Q: The target is the NADH:ubiquinone oxidoreductase 30kDa subunit domain-containing protein from Desulfovibrionaceae, possibly just one domain of it: MIENQIDVTLESLVGEVSKMKSDGQRMVTFSCTTIGDGQADIIYHFDKNEVLTNLRLTVDMDKPVPSISGVYFAALLIENEIQDQFDIKFDGLVLDFGRKLYLDDEVTIIPMCNNTKAMKPKK

The starting binder is a nanobody: QLQLVESGGGLVQAGGSLRLSCTASGSTFLMGWFRQGPGKEREFVASILISNGRTYYVDSVKGRFTISRDNAKNTLYLQMNSLKSEDTAVYYCAAIYLSGDRFSDHWGKGTRVTVSS

Predicted starting complex, target first:
């Protein structure tokens, strides 16, 4: 499996994801990992023809992230999981379960995001 | 092959009604309808969570559109009442499938709805 990584910003994320969709990329999953100092890495994993392409976004956890669920419908599940576990907000999320996602047995029995226990940001 | 087949689109006068259907192959987790009007981006319309029947609607269609599902036929419906010219769009069925620990989304080819005044 060939693997590529592209660093993206909050401003370029949706545009790069839209390019993935137009190219016929399959959304595999994405992961969220806290990296200290109130920051997290969100890595969006795509594949096509046995080539992995990863879009890496490093964000402050108190800044909203543009949702990609309008491009890839299944992303809404992972974005809701990240909101519930990391307190990271997604702007433009087409469905928002309002933290009830963990209470639905069918959704919570298949965790989609690899998690490191996050330190709460200072308030 | 996972297949989503829409039907029921057509021409209807404002104030009229249409019922869209979408037949899915295989077991679905979440199903929904999106629409794309001329020169506009695709927008969410409605969805239904298969396990418990919970429904979600965009505000502009609440009270006019009803999403429902016939589990025996694996068929999704969108009942559209009190249609307005603004509802003119290609309507797409979409589904999220769960296979093992992976989710995937699939889209139909769309069915055209035209609302005339």
């Amino acid at each position: 499996m060939i693997e590529n990584q592209i660093d993206v910003t909050l401003e370029s994320l949706v545009g790069e994801v839209s390019k993935m969709k137009s190219d016929g990329q399959r959304m595999v999953t994405f992961s969220c990992t806290t990296i200290g100092d109130g920051q997290a890495d969100i890595i969006y994993h795509f594949d096509k023809n046995e080539v992995l392409t990863n879009l890496r976004l490093t964000v402050d956890m108190d800044k909203p992230v543009p949702s990609i669920s309008g491009v890839y419908f299944a992303a809404l599940l992972i974005e809701n999981e990240i909101q519930d576990q990391f307190d990271i907000k997604f702007d433009g999320l087409v469905l928002d379960f309002g933290r009830k996602l963990y209470l639905d047995d069918e959704v919570t029995i298949i965790p989609m995001c690899n998690n490191t226990k996050a330190m709460k940001p200072k308030k | 092959q996972l297949q989503l087949v829409e039907s029921g689109g057509g021409l209807v006068q404002a104030g009229g009604s249409l019922r869209l259907s979408c037949t899915a192959s295989g077991s679905t987790f979440l199903m929904g309808w999106f629409r794309q009007g001329p020169g506009k981006e695709r927008e969410f319309v409605a969805s239904i969570l298969i396990s418990n029947g919970r429904t979600y609607y965009v505000d502009s269609v609440k009270g006019r559109f009803t999403i429902s599902r016939d589990n025996a036929k694996n068929t999704l419906y969108l009942q559209m009442n009190s249609l307005k010219s603004e509802d003119t769009a290609v309507y797409y069925c979409a589904a999220i499938y769960l296979s093992g620990d992976r989710f995937s989304d699939h889209w139909g080819k769309g069915t055209r709805v035209t609302v005339s005044s």

Where do they meet?

A: At a largely hydrophobic patch. Numbering sequentially along each chain, the binder's Leu30, Phe34, Ala94, Ile96, Asp105 and Trp107 gather around Phe73 on a target helix, while its Phe44 and Tyr56 rest on a target loop bearing Val94, Leu95 and Phe97. All structures and binding effects here are computed, not measured.

Q: Would changing the binder's tyrosine 56 to arginine, isoleucine 96 to glutamate and leucine 98 to asparagine tighten or loosen its grip?

A: Loosen it, by prediction. Originally, Tyr56 lies against the target's Leu95 and Phe97, Ile96 against its Phe73, Ala74 and Leu77, and Leu98 against its Ile110. The mutant cannot be placed reliably. Polar and charged groups probably suit these greasy surfaces poorly, though no single substitution can be blamed.

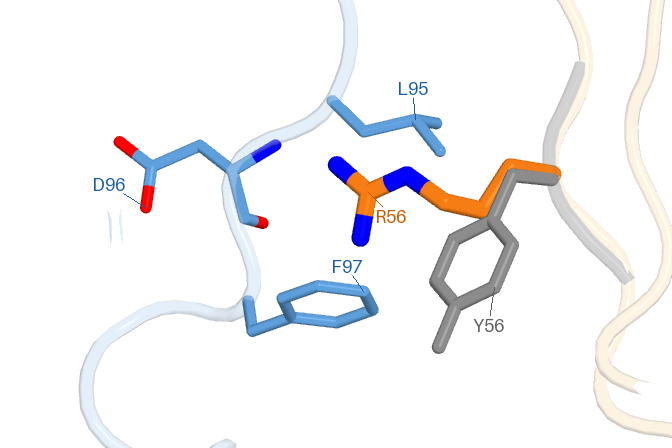
Tyrosine 56 to arginine, with the mutant laid onto the earlier pose, showing the old side chain in gray, the new in orange and the target's Leu95, Asp96 and Phe97 in blue. Only one of the repeated predictions is pictured each time, with dashes for its possible hydrogen bonds; some don't hold up in repeat predictions, and the text doesn't count them.

Q: How should the leucine 30 to asparagine mutant rank against the starting design?

A: Below it in predicted binding. Leu30 nestles against the target's Phe73 and Leu76, and with asparagine no dependable pose emerges. The two side chains are similar in size, so the loss of hydrophobic character is the likely cause.

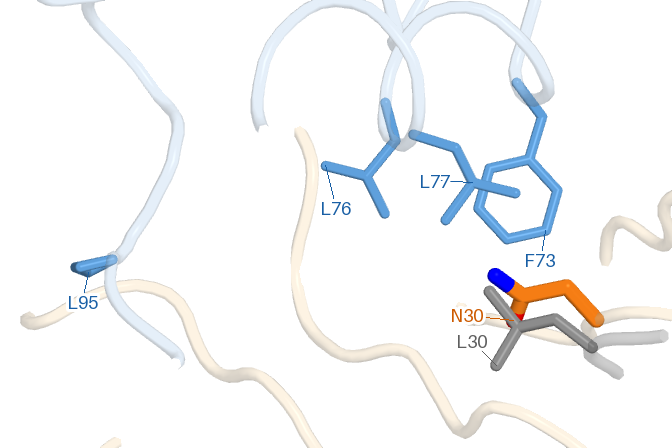
Leucine 30 to asparagine, near the target's Phe73, Leu76, Leu77 and Leu95.

Q: Is the arginine 102 to isoleucine mutant worse at binding?

A: No, it is predicted to be about equivalent, so the starting design stays. Arg102 sits near the target's Arg26, another positive charge. Isoleucine removes that pairing but only grazes Arg26, apparently adding little of its own.

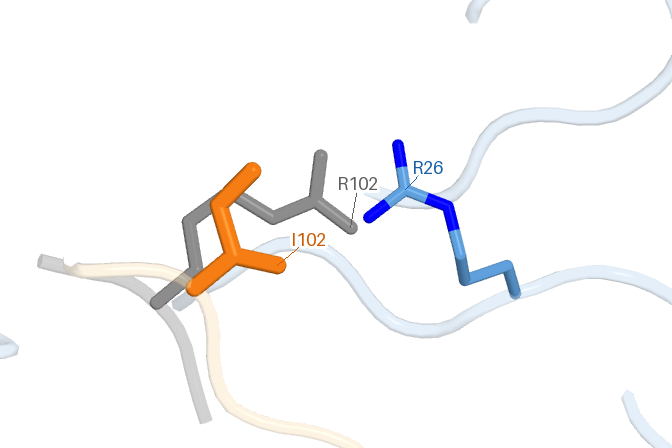
Arginine 102 to isoleucine, beside the target's Arg26.

Q: Describe how the mutant with alanine 94 to lysine and aspartate 105 to valine binds.

A: More weakly than the start, as modelled. Both original residues touch the target's Phe73, and Asp105 also meets its Ala74. The mutant's position is uncertain. A long, charged lysine may fit badly where alanine sat, but the valine could also be responsible.

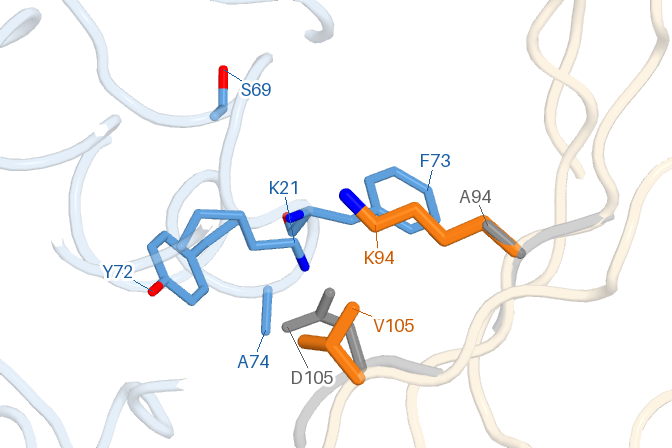
Alanine 94 to lysine and aspartate 105 to valine, laid onto the earlier pose near the target's Tyr72, Phe73 and Ala74.

Q: Where does a mutant with tyrosine 56 to methionine, alanine 95 to glutamine and isoleucine 96 to tryptophan stand?

A: Behind the start in computed binding. Tyr56 and Ile96 normally cover the target's loop and helix respectively, while Ala95 just brushes its Phe73. No trustworthy pose remains afterward. Two larger side chains might crowd the helix, but that cannot be separated from losing the tyrosine ring.

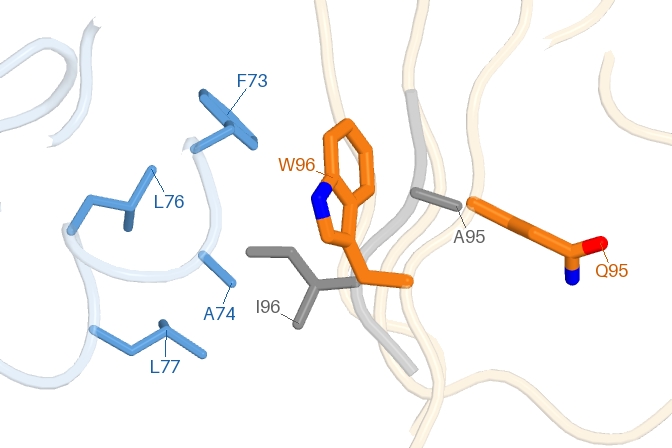
Alanine 95 to glutamine and isoleucine 96 to tryptophan, by the target's Phe73, Ala74, Leu76 and Leu77.

Q: Explain briefly how aspartate 105 to tyrosine changes binding.

A: It is expected to erode it. Asp105 fits against the target's Phe73 and Ala74, whereas the tyrosine mutant finds no convincing placement. There may be too little room for a ring, even beside an aromatic partner.

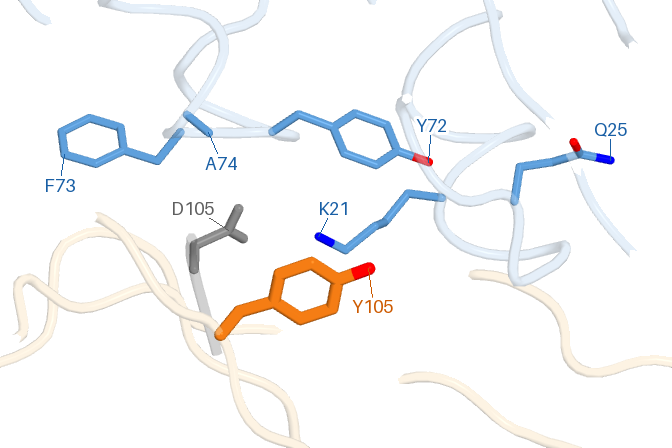
Aspartate 105 to tyrosine, near the target's Lys21, Tyr72, Phe73 and Ala74.

Q: Would leucine 49 to isoleucine with phenylalanine 103 to tryptophan tighten or loosen the grip?

A: Tighten it, the predictions say, making this the best design so far. Trp103 keeps phenylalanine's contacts with the target's Leu77 and Met112, adds Ile110, and hydrogen bonds to the backbone of Pro111. Tryptophan offers a broader ring and an NH donor, which may explain the gain, though the substitutions are not separated here. Ile49, like the leucine before it, only skims the target. The binder's Arg102 also gains contact with the target's Val28, and its Asp105 a hydrogen bond to the target's Ala74 backbone.

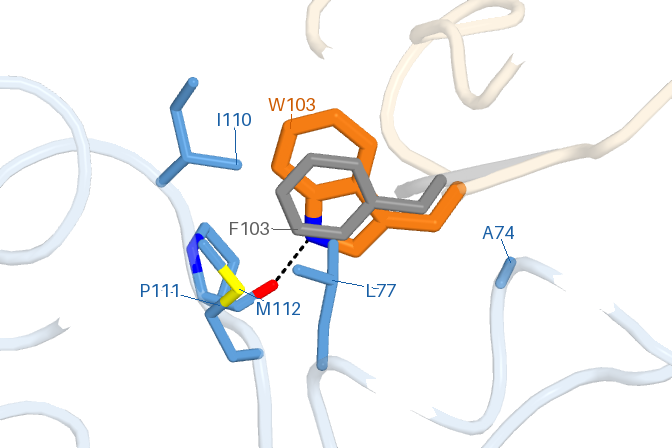
Phenylalanine 103 to tryptophan, among the target's Leu77, Ile110, Pro111 and Met112.

Q: On this new background, how should arginine 102 to isoleucine rank?

A: About level in predicted binding, so it is not kept. Here Arg102 touches the target's Arg26 and Val28 and forms a salt bridge with its Asp47. Isoleucine retains only Val28. Losing both a repulsion and an attraction may roughly cancel out.

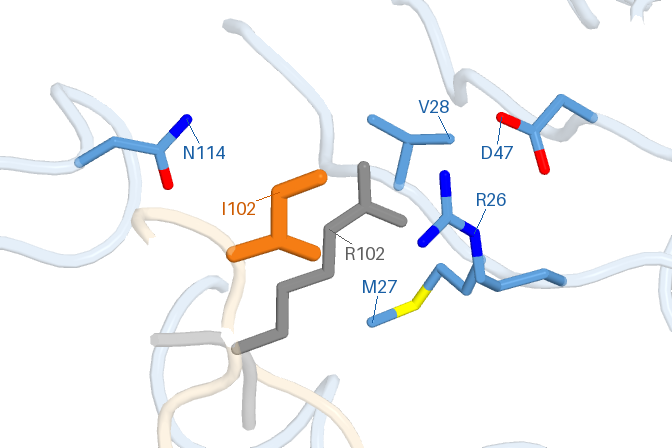
Arginine 102 to isoleucine, facing the target's Arg26, Val28 and Asp47.

Q: Is the mutant with arginine 102 to leucine and tryptophan 103 to phenylalanine worse than the best design so far?

A: Yes, it is predicted to be worse. Leu102 hardly reaches the target's Arg26 and lacks arginine's salt bridge, while Phe103 gives up the target's Ile110 and the bond to Pro111. The pose shifts, and the binder's Asn52 and Asp105 lose hydrogen bonds. This fits a useful role for tryptophan without isolating it.

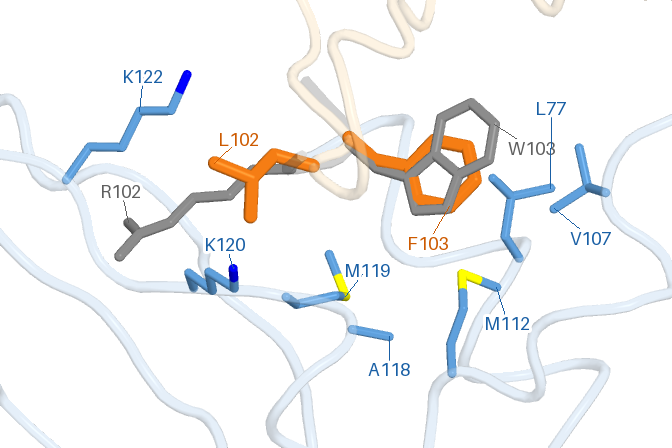
Arginine 102 to leucine and tryptophan 103 to phenylalanine, with target residues including Leu77, Val107 and Met112.

Q: Describe how the aspartate 101 to glycine mutant binds.

A: Much as the best design so far does, by prediction, and it is not carried forward. Asp101 has no lasting contact with the target and glycine merely brushes its Ile110, so there seems little to gain or lose.

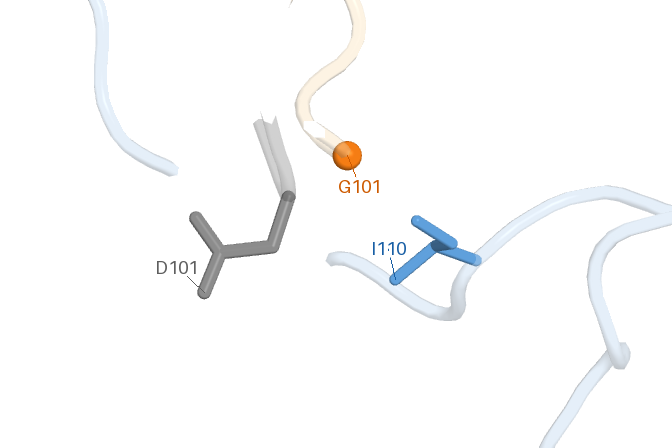
Aspartate 101 to glycine, near the target's Ile110.

Q: Where does the phenylalanine 29 to aspartate mutant stand?

A: Behind the best design so far, as computed. In that design Phe29 leans on the target's Glu106, and with aspartate the binder has no well-defined pose. Putting a negative charge beside a glutamate is plausibly unfavorable in this arrangement.

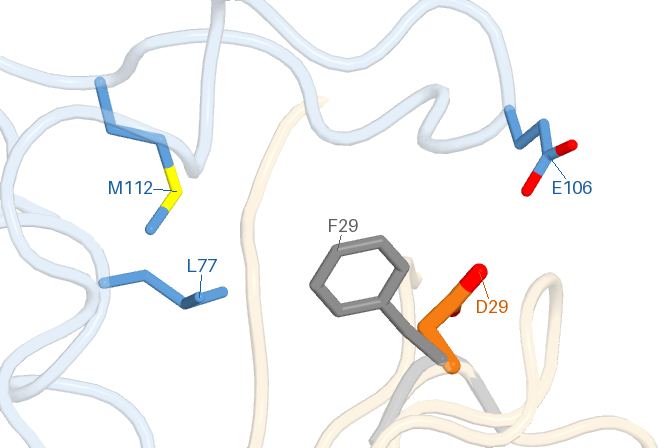
Phenylalanine 29 to aspartate, by the target's Leu77, Glu106 and Met112.

Q: Explain how phenylalanine 29 to aspartate, serine 99 to glutamate and arginine 102 to isoleucine together change binding.

A: They boost predicted binding, and all three join the best design so far. The binder settles into a different pose. Asp29 only grazes the target's Leu77, with no contact to its Glu106, and Ile102 lies on its Arg26 and Val28. Position 99 has no steady partner before or after. The binder's Trp103 now makes a backbone-to-backbone hydrogen bond with Met27 on a target strand, and its Asn52 trades a bond to the target's Asp104 for one to the Leu101 backbone.

Alone, Asp29 is unfavorable and Ile102 neutral, so the gain may depend on the combination and its new pose. The contacts do not explain what Glu99 contributes.

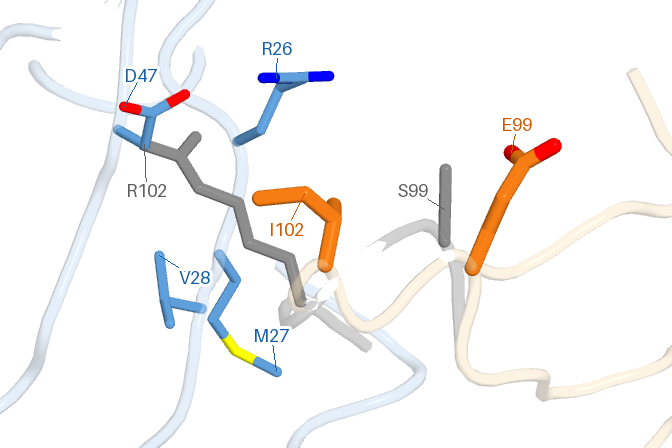
Arginine 102 to isoleucine and serine 99 to glutamate, with the old binder laid onto the new pose by the target's Arg26, Met27, Val28 and Asp47.

Q: Would tryptophan 103 to phenylalanine, on its own, now tighten or loosen the grip?

A: Loosen it greatly, by prediction. Trp103 sits against the target's Met27, Leu77 and Ile78. Phenylalanine keeps Met27 and Ile78 and picks up Ala74, but loses Leu77 and the backbone bond. The binder shifts, and its Ile102 leaves the target strand. Since either residue could make that backbone bond, the larger ring probably holds the loop where it can form.

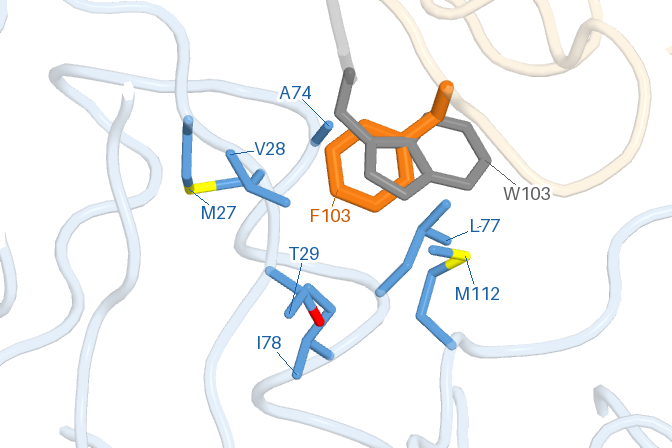
Tryptophan 103 to phenylalanine, among the target's Met27, Ala74, Leu77 and Ile78.

Q: How should leucine 30 to phenylalanine rank against the best design so far?

A: Above it in modelled binding, so it is kept. In this pose Leu30 touches the target's Leu77 and Phe97, whereas Phe30 spans its Phe73, Leu77 and Leu95. The ring seems to fill the hydrophobic space between helix and loop better. The binder's Arg54 also gains a hydrogen bond to the target backbone at Leu103, while its Asp105 loses one at the target's Phe73.

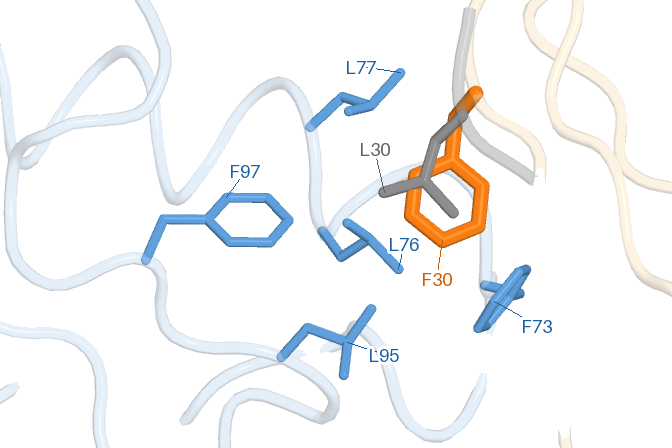
Leucine 30 to phenylalanine, among the target's Phe73, Leu77, Leu95 and Phe97.

Q: Is the serine 104 to valine mutant worse at binding?

A: No, it is predicted to be roughly equivalent, and serine stays. Either side chain makes only glancing contact with the target's Ala74, so the extra hydrophobic surface probably goes unused.

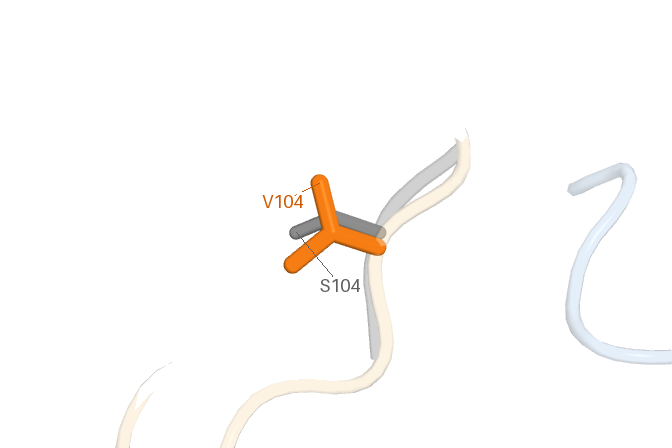
Serine 104 to valine, with no target residue close enough to be drawn.

Q: Describe how the isoleucine 102 to phenylalanine mutant binds.

A: About as well as the best design so far, as computed, so isoleucine stays. The ring keeps the target's Arg26 and Val28 and reaches its Asp47, and the binder's Glu99 gains a salt bridge to that same arginine. Why these additions bring no clear benefit is not evident from the contacts.

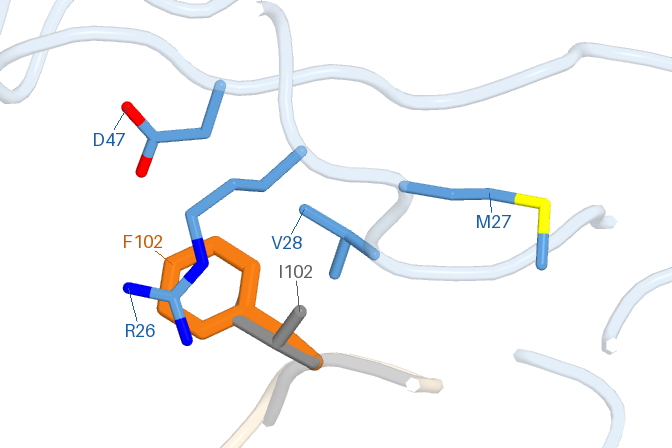
Isoleucine 102 to phenylalanine, facing the target's Arg26, Val28 and Asp47.

Q: Where does the phenylalanine 30 to valine mutant stand?

A: Far behind in predicted binding. Of the target's Phe73, Leu77 and Leu95, valine reaches only Phe73. The pose shifts, and the binder's Asn52 and Arg54 lose their hydrogen bonds to the target backbone at Lys100, Leu101 and Leu103. This position appears to need reach as well as hydrophobicity.

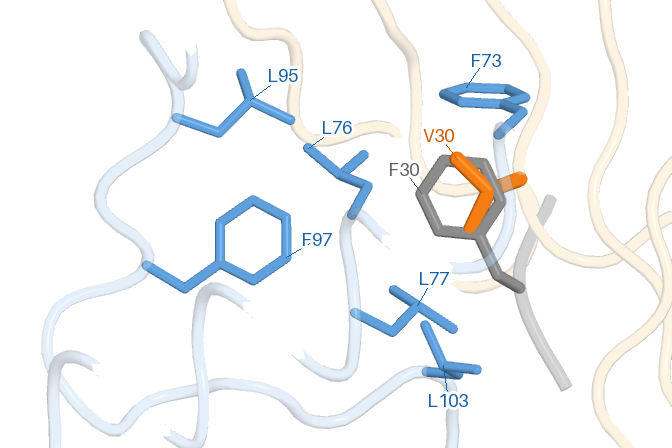
Phenylalanine 30 to valine, near the target's Phe73, Leu77, Leu95 and Leu103.

Q: Which design is best overall?

A: The one carrying phenylalanine 29 to aspartate, leucine 30 to phenylalanine, leucine 49 to isoleucine, serine 99 to glutamate, arginine 102 to isoleucine and phenylalanine 103 to tryptophan. It is predicted to bind far better than the start, with a confidently modelled interface.

Its sequence is: QLQLVESGGGLVQAGGSLRLSCTASGSTDFMGWFRQGPGKEREFVASIIISNGRTYYVDSVKGRFTISRDNAKNTLYLQMNSLKSEDTAVYYCAAIYLEGDIWSDHWGKGTRVTVSS

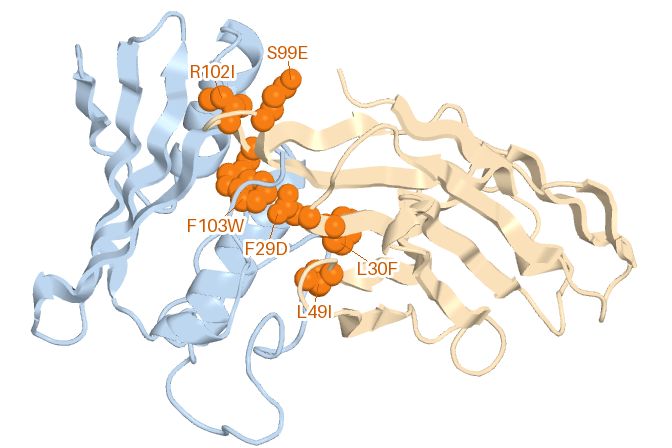
The whole final complex, with the target in pale blue, the binder in pale orange and the side chains that differ from the start as orange spheres.

Q: What does this target want from a binder?

A: The predictions favor large aromatics at two binder positions: phenylalanine at 30, bridging the target's Phe73, Leu77 and Leu95, and tryptophan at 103, against its Met27, Leu77 and Ile78. Around them, the binder's Phe34, Ile96, Asp105 and Trp107 enclose the target's Phe73. Its Phe44, Ile49 and Tyr56 cover hydrophobic residues of the target loop, and its Asn52 and Arg54 hydrogen bond to the target backbone.

Binder positions 101 and 104 tolerate the substitutions tried, and 102 takes isoleucine or phenylalanine about equally. Aspartate at 29 is favored only alongside Glu99 and Ile102. The predictions argue against a small or polar residue at 30, a smaller ring at 103 and tyrosine at 105. Less certainly, since those substitutions come in groups, they also argue against added charge or bulk at 94 to 96.